The target is a ThiS family protein from Candidatus Methanoperedenaceae.

Target sequence: MKVKINYDYSQQALLGKEDEVEVAENTTLGELLAQIDARIIEIGEKKNIDVSGLYMLRNEELGCIVAINKKPPENLLKYKLQNGDEIDIVFGFCGG

Starting nanobody, numbered sequentially along the chain: QVQLVESGGGSVQAGGSLRLSCAASGQALRFATFGWFRQAPGKEREGVAALRVSDDTTYYADSVKGRFTVSLDNAKNTVYLQMNSLKPEDTALYYCAANYPVPGDYLSVSGYKYWGQGTQVTVSA

The predicted pose of the binder on its target:
Amino acid sequence: MKVKINYDYSQQALLGKEDEVEVAENTTLGELLAQIDARIIEIGEKKNIDVSGLYMLRNEELGCIVAINKKPPENLLKYKLQNGDEIDIVFGFCGG
Amino acid sequence: QVQLVESGGGSVQAGGSLRLSCAASGQALRFATFGWFRQAPGKEREGVAALRVSDDTTYYADSVKGRFTVSLDNAKNTVYLQMNSLKPEDTALYYCAANYPVPGDYLSVSGYKYWGQGTQVTVSA
Repeated sequence: MKVKINYDYSQQALLGKEDEVEVAENTTLGELLAQIDARIIEIGEKKNIDVSGLYMLRNEELGCIVAINKKPPENLLKYKLQNGDEIDIVFGFCGG
Repeated sequence: QVQLVESGGGSVQAGGSLRLSCAASGQALRFATFGWFRQAPGKEREGVAALRVSDDTTYYADSVKGRFTVSLDNAKNTVYLQMNSLKPEDTALYYCAANYPVPGDYLSVSGYKYWGQGTQVTVSA
């Protein structure tokens, strides 16, 4: 199944504006964000830059604001992704 | 980057038991799926067991159901394969593997991005 992720402005220089990601049935939001954070780490290592400010997971908890189909996710990181879900990532100071 | 190091292999007589360990390091490991695979000489690598960490779902090949158990120690980031009632046909090099989502079949080699170096298990008649 496929989901769409729209990255925070701060991530876009590294990741682009958006991605369409193919995931297995029953994939959770947490698993998707962990996969993308792993890619961020790999890019940072390859380019020898500090990318730690771009991770969406912090100490295995959500470290950014996430909306799925314009709503906060049910069950947070345990939310099971659905085909065609649109995920928005937002980093913030006070609302995060 | 997920790094995986297997240990606990060795030689045992048929009917015996071994516990394999896979020490994992990396970011956000609680969202990983771990798999155990094995490869006997001259054969293709085959899936044995898998554990999806986020919900503790487990998967087993039919040939090992009831004899092998996969488990996780979250405090040590270590995945175990408890192998009981071992048979000579269980003789193989055993690999730990991981991915964050594992697409499709959890026992398929193609679903896993990160691999350990393997640990040998030898079961004598």

All structures and binding outcomes here are computational predictions, and none has been measured.

## Round 1

Q: What does S54→H/P101→D, in the binder's CDR2 and CDR3, do to the starting design?

A: Predicted affinity decreases sharply, so the start remains the parent sequence. S54 hydrogen-bonds to target E31, and P101 packs on target Q35. The variant has no reliable pose, but an aspartate near the acidic E31 may be repelled, or histidine may fit poorly.

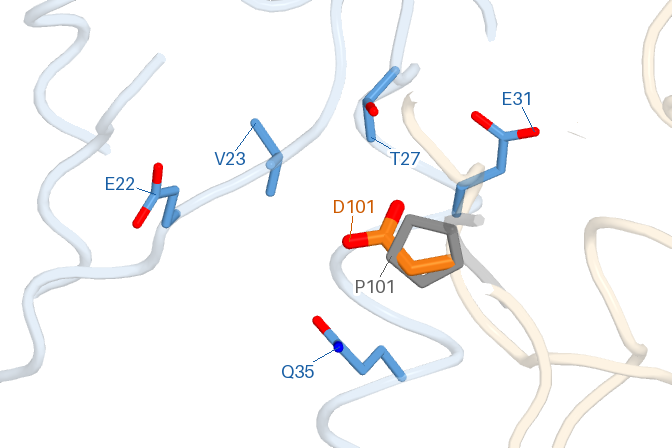
P101→D overlaid on the parent's pose near target E31 and Q35, with the old side chain gray, the new one orange and target residues blue. Throughout, dashed lines are the polar contacts of just the one model drawn; the text follows the consensus of the predictions, so the two can differ.

## Round 2

Q: How does S54→K/Y106→A fare?

A: It is much less likely to bind, by the model, and is dropped. Lysine could in principle pair with target E31, serine's hydrogen-bond partner, while CDR3's Y106 only grazes target E25. With the variant's placement uncertain, these contacts do not explain so large a loss.

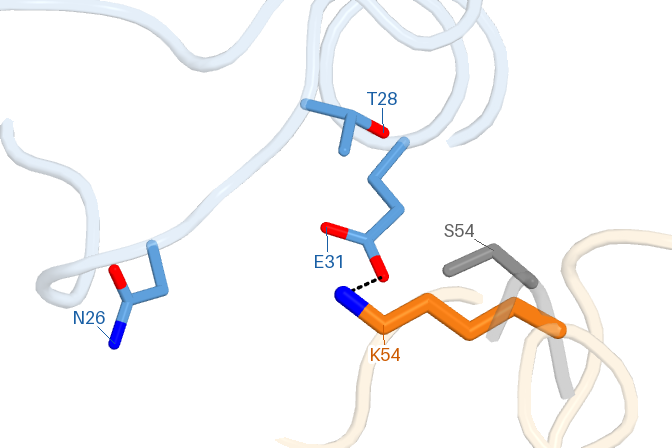
S54→K beside target N26, T28 and E31.

## Round 3

Q: What follows from Y100→H in CDR3?

A: The variant is expected to be a weaker binder, and tyrosine stays. Y100 lies against A34, Q35 and A38 on a target helix. No dependable pose emerges for histidine, whose smaller, more polar ring probably suits these alanines less well.

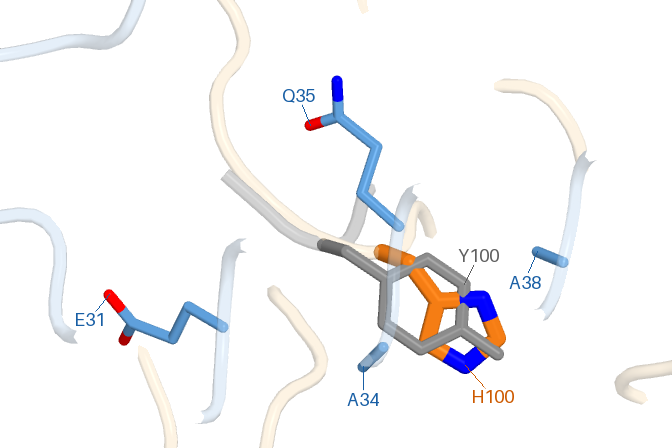
Y100→H with target A34, Q35 and A38.

## Round 4

Q: What is the effect of R52→G/V102→W?

A: The calculation strongly disfavors it, leaving the parent sequence unchanged. In CDR2, R52 forms a salt bridge with target E31, packs on target N26 and hydrogen-bonds to its backbone. Glycine has no side chain to do this, and tryptophan adds bulk where V102 skims target A24. Either could be why the model cannot settle on a pose.

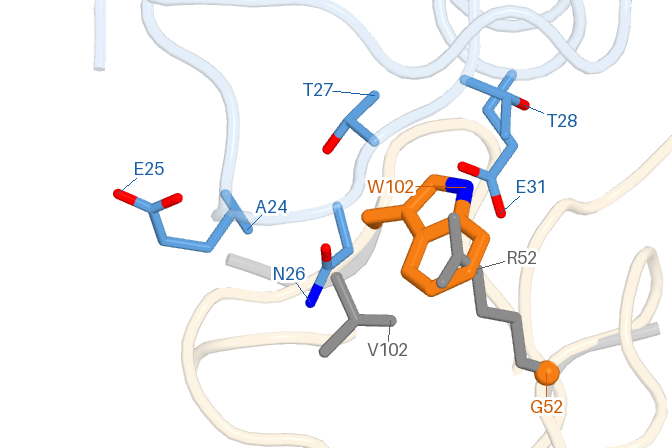
R52→G/V102→W overlaid on the parent's pose near target A24, N26 and E31.

## Round 5

Q: How does A28→Y/S54→V, in CDR1 and CDR2, compare?

A: Predicted affinity increases, and this becomes the parent sequence. A28 hardly reaches the target, whereas Y28 packs on its A34, D37 and L57 and hydrogen-bonds to D37. V54 trades serine's hydrogen bond with target E31 for packing.

Nearby, binder R30 gains a salt bridge to target E60, while binder L29 loses its backbone hydrogen bond to E60 and binder F31 leaves target L77. Tyrosine filling unused space is a plausible source of the gain, though the swaps are not separated.

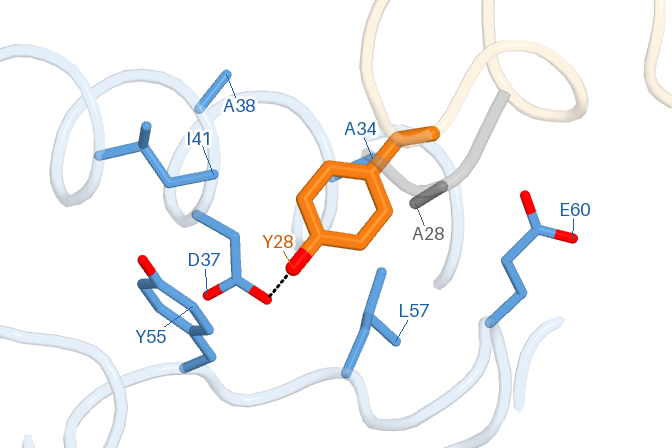
A28→Y among target A34, D37 and L57.

## Round 6

Q: What happens with Y28→R?

A: The variant is less likely to bind, by the model, so Y28 is kept. Arginine still packs on target A34 and D37, and it makes a salt bridge with D37. It hydrogen-bonds to the backbone of target L57 but gives up tyrosine's packing there. The binder's L29 and F31 regain their earlier contacts, and R30 loses its salt bridge. An aromatic ring seems to serve this partly hydrophobic patch better than a charge.

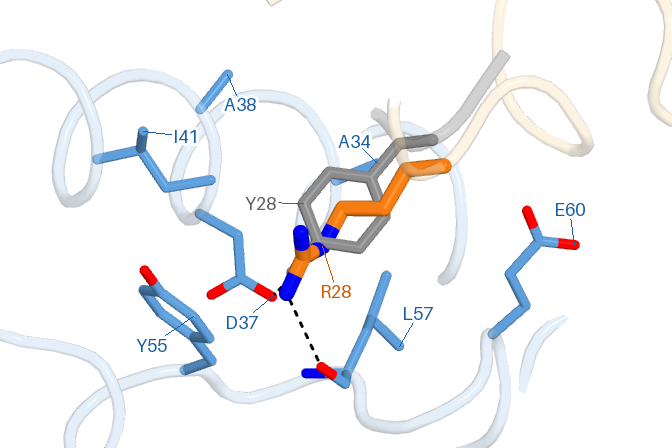
Y28→R among target A34, D37 and L57.

## Round 7

Q: Where does Y100→L leave the design?

A: Predicted affinity is about the same, and the parent sequence keeps tyrosine. Y100 packs on target A34, Q35 and A38, and its backbone now hydrogen-bonds to Q35. Leucine only brushes these residues. Binder V102 gains packing on target A24 and E31, perhaps compensating, while binder P101 loses contact with E31. Set beside histidine, this suggests that hydrophobic character matters more here than a ring.

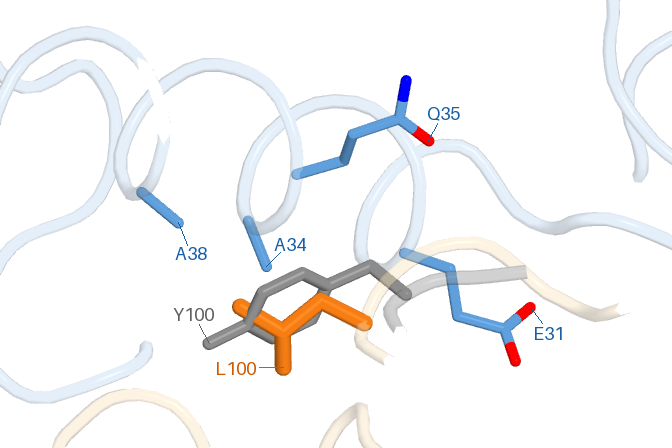
Y100→L with target E31, A34, Q35 and A38.

## Round 8

Q: What does R30→S/F31→L do in CDR1?

A: It is expected to be a far weaker binder and is set aside. R30 holds target E60 through packing, a salt bridge and a hydrogen bond to its backbone. F31 rests on target G30, E31, A34 and L57, where the small glycine and alanine leave room for a flat ring. The variant cannot be placed reliably, and its smaller side chains may leave both patches poorly covered.

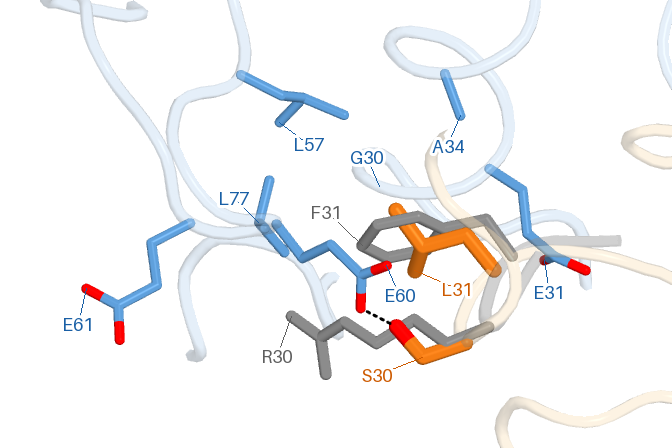
R30→S/F31→L near target G30, A34, L57 and E60.

## Round 9

Q: How does the model judge R52→H/K113→Y?

A: Predicted affinity drops steeply, and neither swap is kept. R52 forms a salt bridge with target E31, and CDR3's K113 forms one with target E42. Histidine is short and mostly neutral, and tyrosine is uncharged. The pose becomes uncertain, plausibly because this acidic helix loses its positive partners.

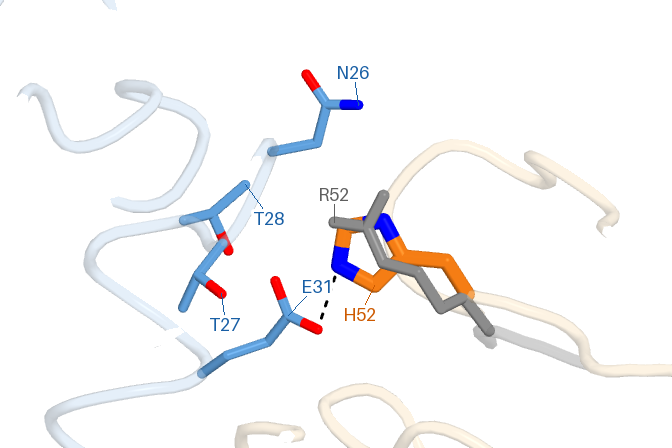
R52→H beside target N26, T28 and E31.

## Round 10

Q: What comes of R30→L/K113→Q?

A: The pair is heavily disfavored by the calculation, and the parent sequence stands. Leucine cannot reproduce R30's polar bonds to target E60, and glutamine lacks the charge that pairs K113 with target E42. No trustworthy pose is found, and the loss could stem from either site.

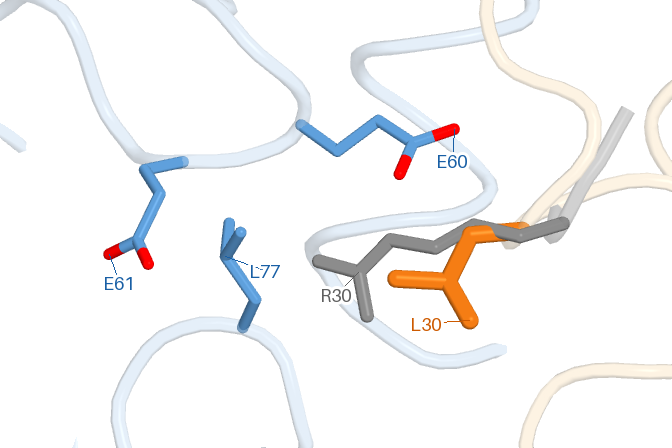
R30→L near target E60, E61 and L77.

## Round 11

Q: What is predicted for Y100→W/G104→R in CDR3?

A: Binding is much less likely, by the model, so both swaps are discarded. Y100 already covers target A34, Q35 and A38, and G104 lightly touches target A24. The new contacts are unresolved. Tryptophan may crowd the helix, or replacing a flexible glycine may distort the loop.

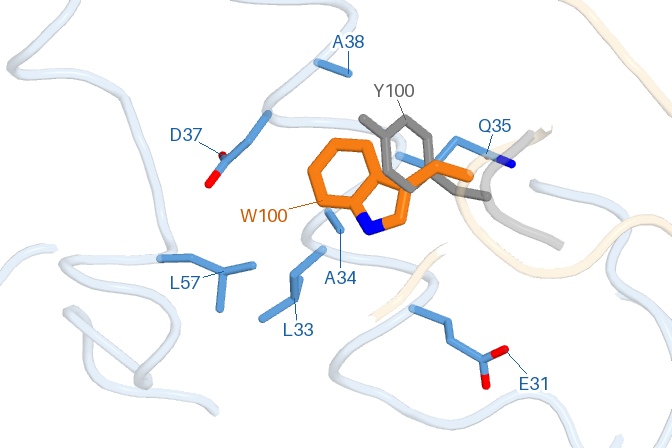
Y100→W overlaid on the parent's pose by target A34, Q35 and A38.

## Round 12

Q: How does V54→R/G104→L turn out?

A: A much weaker binder is expected, and the parent sequence is retained. V54 packs on target E31, and G104 sits at the edge of target A24. Both replacements are far larger, and the model finds no convincing arrangement. Crowding is possible, and a positive charge near E31 is evidently not enough to rescue the pair.

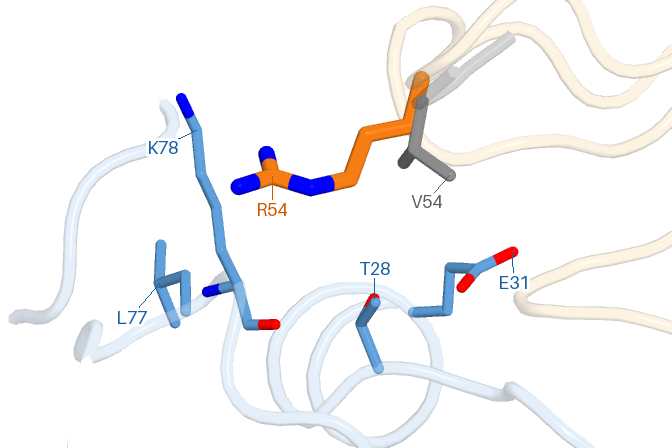
V54→R overlaid on the parent's pose near target T28, E31 and K78.

## Round 13

Q: What about F31→L/Y100→W?

A: Predicted affinity falls a long way, and both original residues stay. Binder F31 and Y100 cover adjoining parts of the target helix and share its A34. Shrinking one while enlarging the other may spoil that fit, although the pose is too doubtful to tell. Each swap has appeared in another unfavorable pair, but never alone.

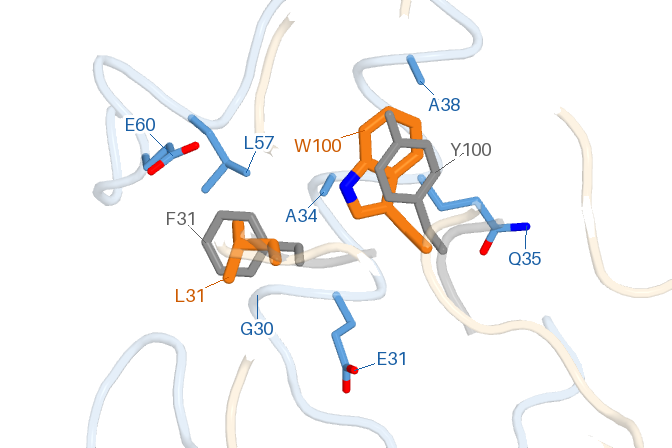
F31→L/Y100→W along target G30, E31, A34, Q35 and A38.

## Round 14

Q: What does R52→Y/Y100→Q change?

A: The calculation disfavors it by a wide margin, and it is not carried forward. Tyrosine cannot replace R52's salt bridge to target E31, and glutamine offers target A34 and A38 a polar group in place of Y100's ring. Both are reasonable suspects, with no firm pose to decide between them.

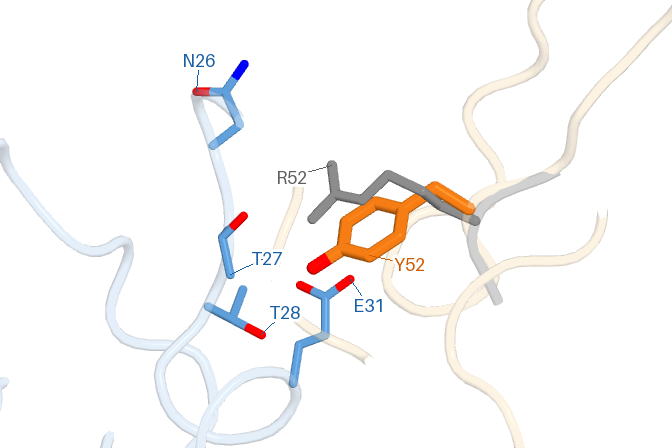
R52→Y overlaid on the parent's pose beside target N26 and E31.

## Round 15

Q: How does R30→H/P103→S, in CDR1 and CDR3, perform?

A: It is favored by the calculation and becomes the parent sequence. H30 loses arginine's salt bridge but still packs on and hydrogen-bonds to target E60. S103 only skims target E22, where proline packed, and target A24.

Binder V102 gains packing on target V23 and a backbone hydrogen bond to target T27. Binder F31 regains target L77, though it and P101 lose packing on target E31. Removing proline may let CDR3 settle differently, but neither swap can be credited alone.

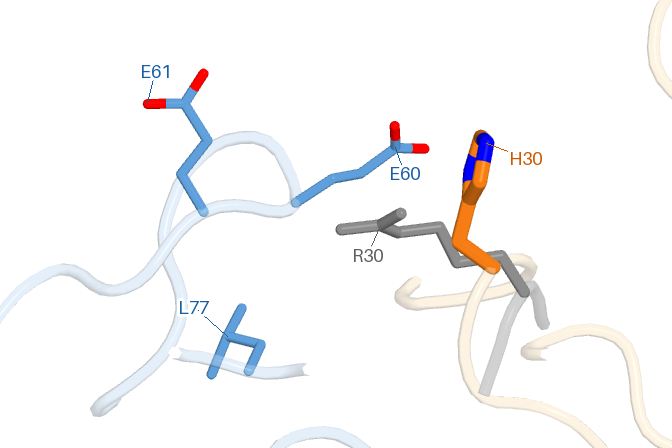
R30→H near target E60, E61 and L77.

## Round 16

Q: What results from R52→G/V102→R?

A: The variant is far less likely to bind, by the model, and is dropped. Glycine again removes R52's bonds to target N26 and E31. V102 now nestles against target V23, T27, E31 and Q35, with a backbone-to-backbone hydrogen bond to target A24. A long, charged arginine may not fit there, though the variant's pose is unresolved.

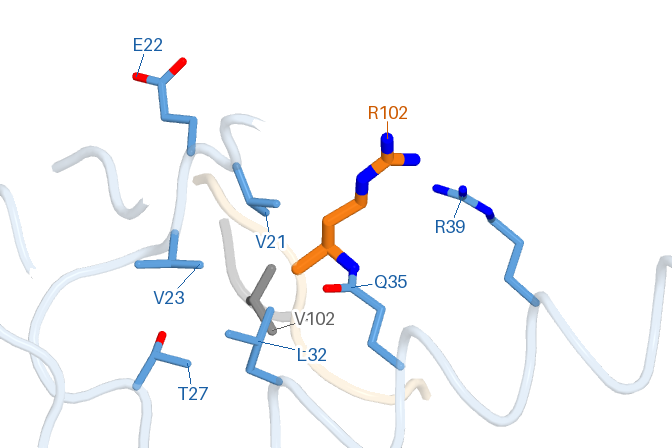
V102→R among target V23, T27, L32 and Q35.

## Round 17

Q: What does P101→V do in CDR3?

A: It is expected to be a stronger binder and takes over as the parent sequence. P101 by now scarcely meets target Q35. V101 packs on target V23, T27, E31, L32 and Q35, and its backbone hydrogen-bonds to Q35. Valine's branched, hydrophobic side chain probably suits this recess, and it frees a backbone NH that proline lacks.

The binder's framework residue Q1 also gains contact with target A38 and E42. In exchange, binder F31 leaves target L77, V102 leaves target V23, and Y100 loses its backbone bond to Q35.

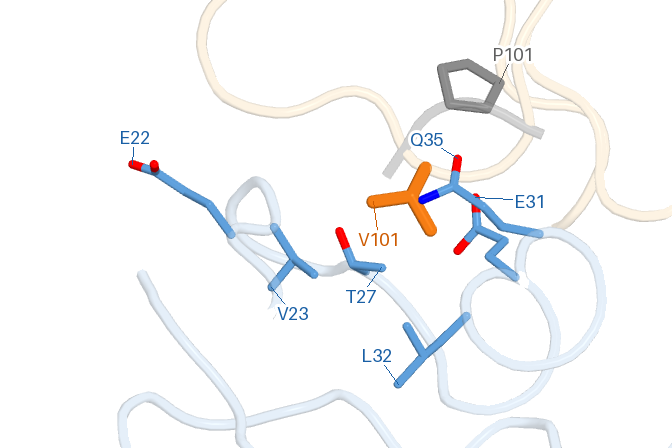
P101→V among target V23, T27, E31, L32 and Q35.

## Round 18

Q: What is the outcome of H30→Q/V54→H?

A: Predicted affinity decreases greatly, so the parent sequence holds. Q30 packs on target E60 but lacks histidine's hydrogen bond. H54 packs on target T28 and hydrogen-bonds to target E31. Meanwhile, binder R52 loses its contacts with target N26, and binder F31 shifts from target E60 to L77. The new bond apparently cannot offset these losses, and histidine may be displacing R52.

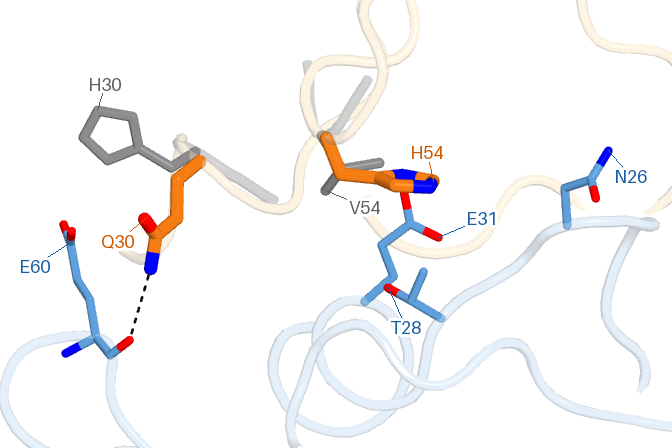
H30→Q/V54→H with target N26, T28, E31 and E60.

## What the predictions favor

The best design comes from round 17 and carries A28→Y/R30→H/S54→V/P101→V/P103→S. It has a confidently modelled interface and is expected to be a far stronger binder than the start.

Final sequence: QVQLVESGGGSVQAGGSLRLSCAASGQYLHFATFGWFRQAPGKEREGVAALRVVDDTTYYADSVKGRFTVSLDNAKNTVYLQMNSLKPEDTALYYCAANYVVSGDYLSVSGYKYWGQGTQVTVSA

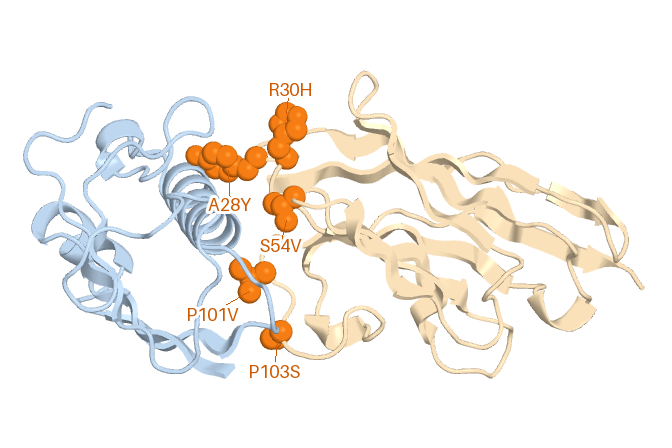
The whole final complex, with the target pale blue, the binder pale orange and side chains that differ from the start as orange spheres.

The predictions favor hydrophobic cover along the target's helix. Binder Y28 supplies a ring for target A34 and L57 and a hydrogen bond to D37, while binder F31 lies over target G30 and A34. Binder position 100 takes tyrosine or leucine against target A34 and A38, and valine at 101 reaches target V23 and L32.

Around this core, they favor polar partners for the target's glutamates: binder R52 for E31, K113 and Y114 for E42, and a hydrogen-bond donor such as H30 for E60. Compact residues appear to suit binder positions 54 and 102 to 104.

Arginine at binder position 28 and histidine at 100 are each disfavored on their own. On the weaker evidence of paired swaps, the predictions also argue against replacing the binder's F31, R52 or K113, putting aspartate at 101 or tryptophan at 100, and adding bulk at 54, 102 or 104.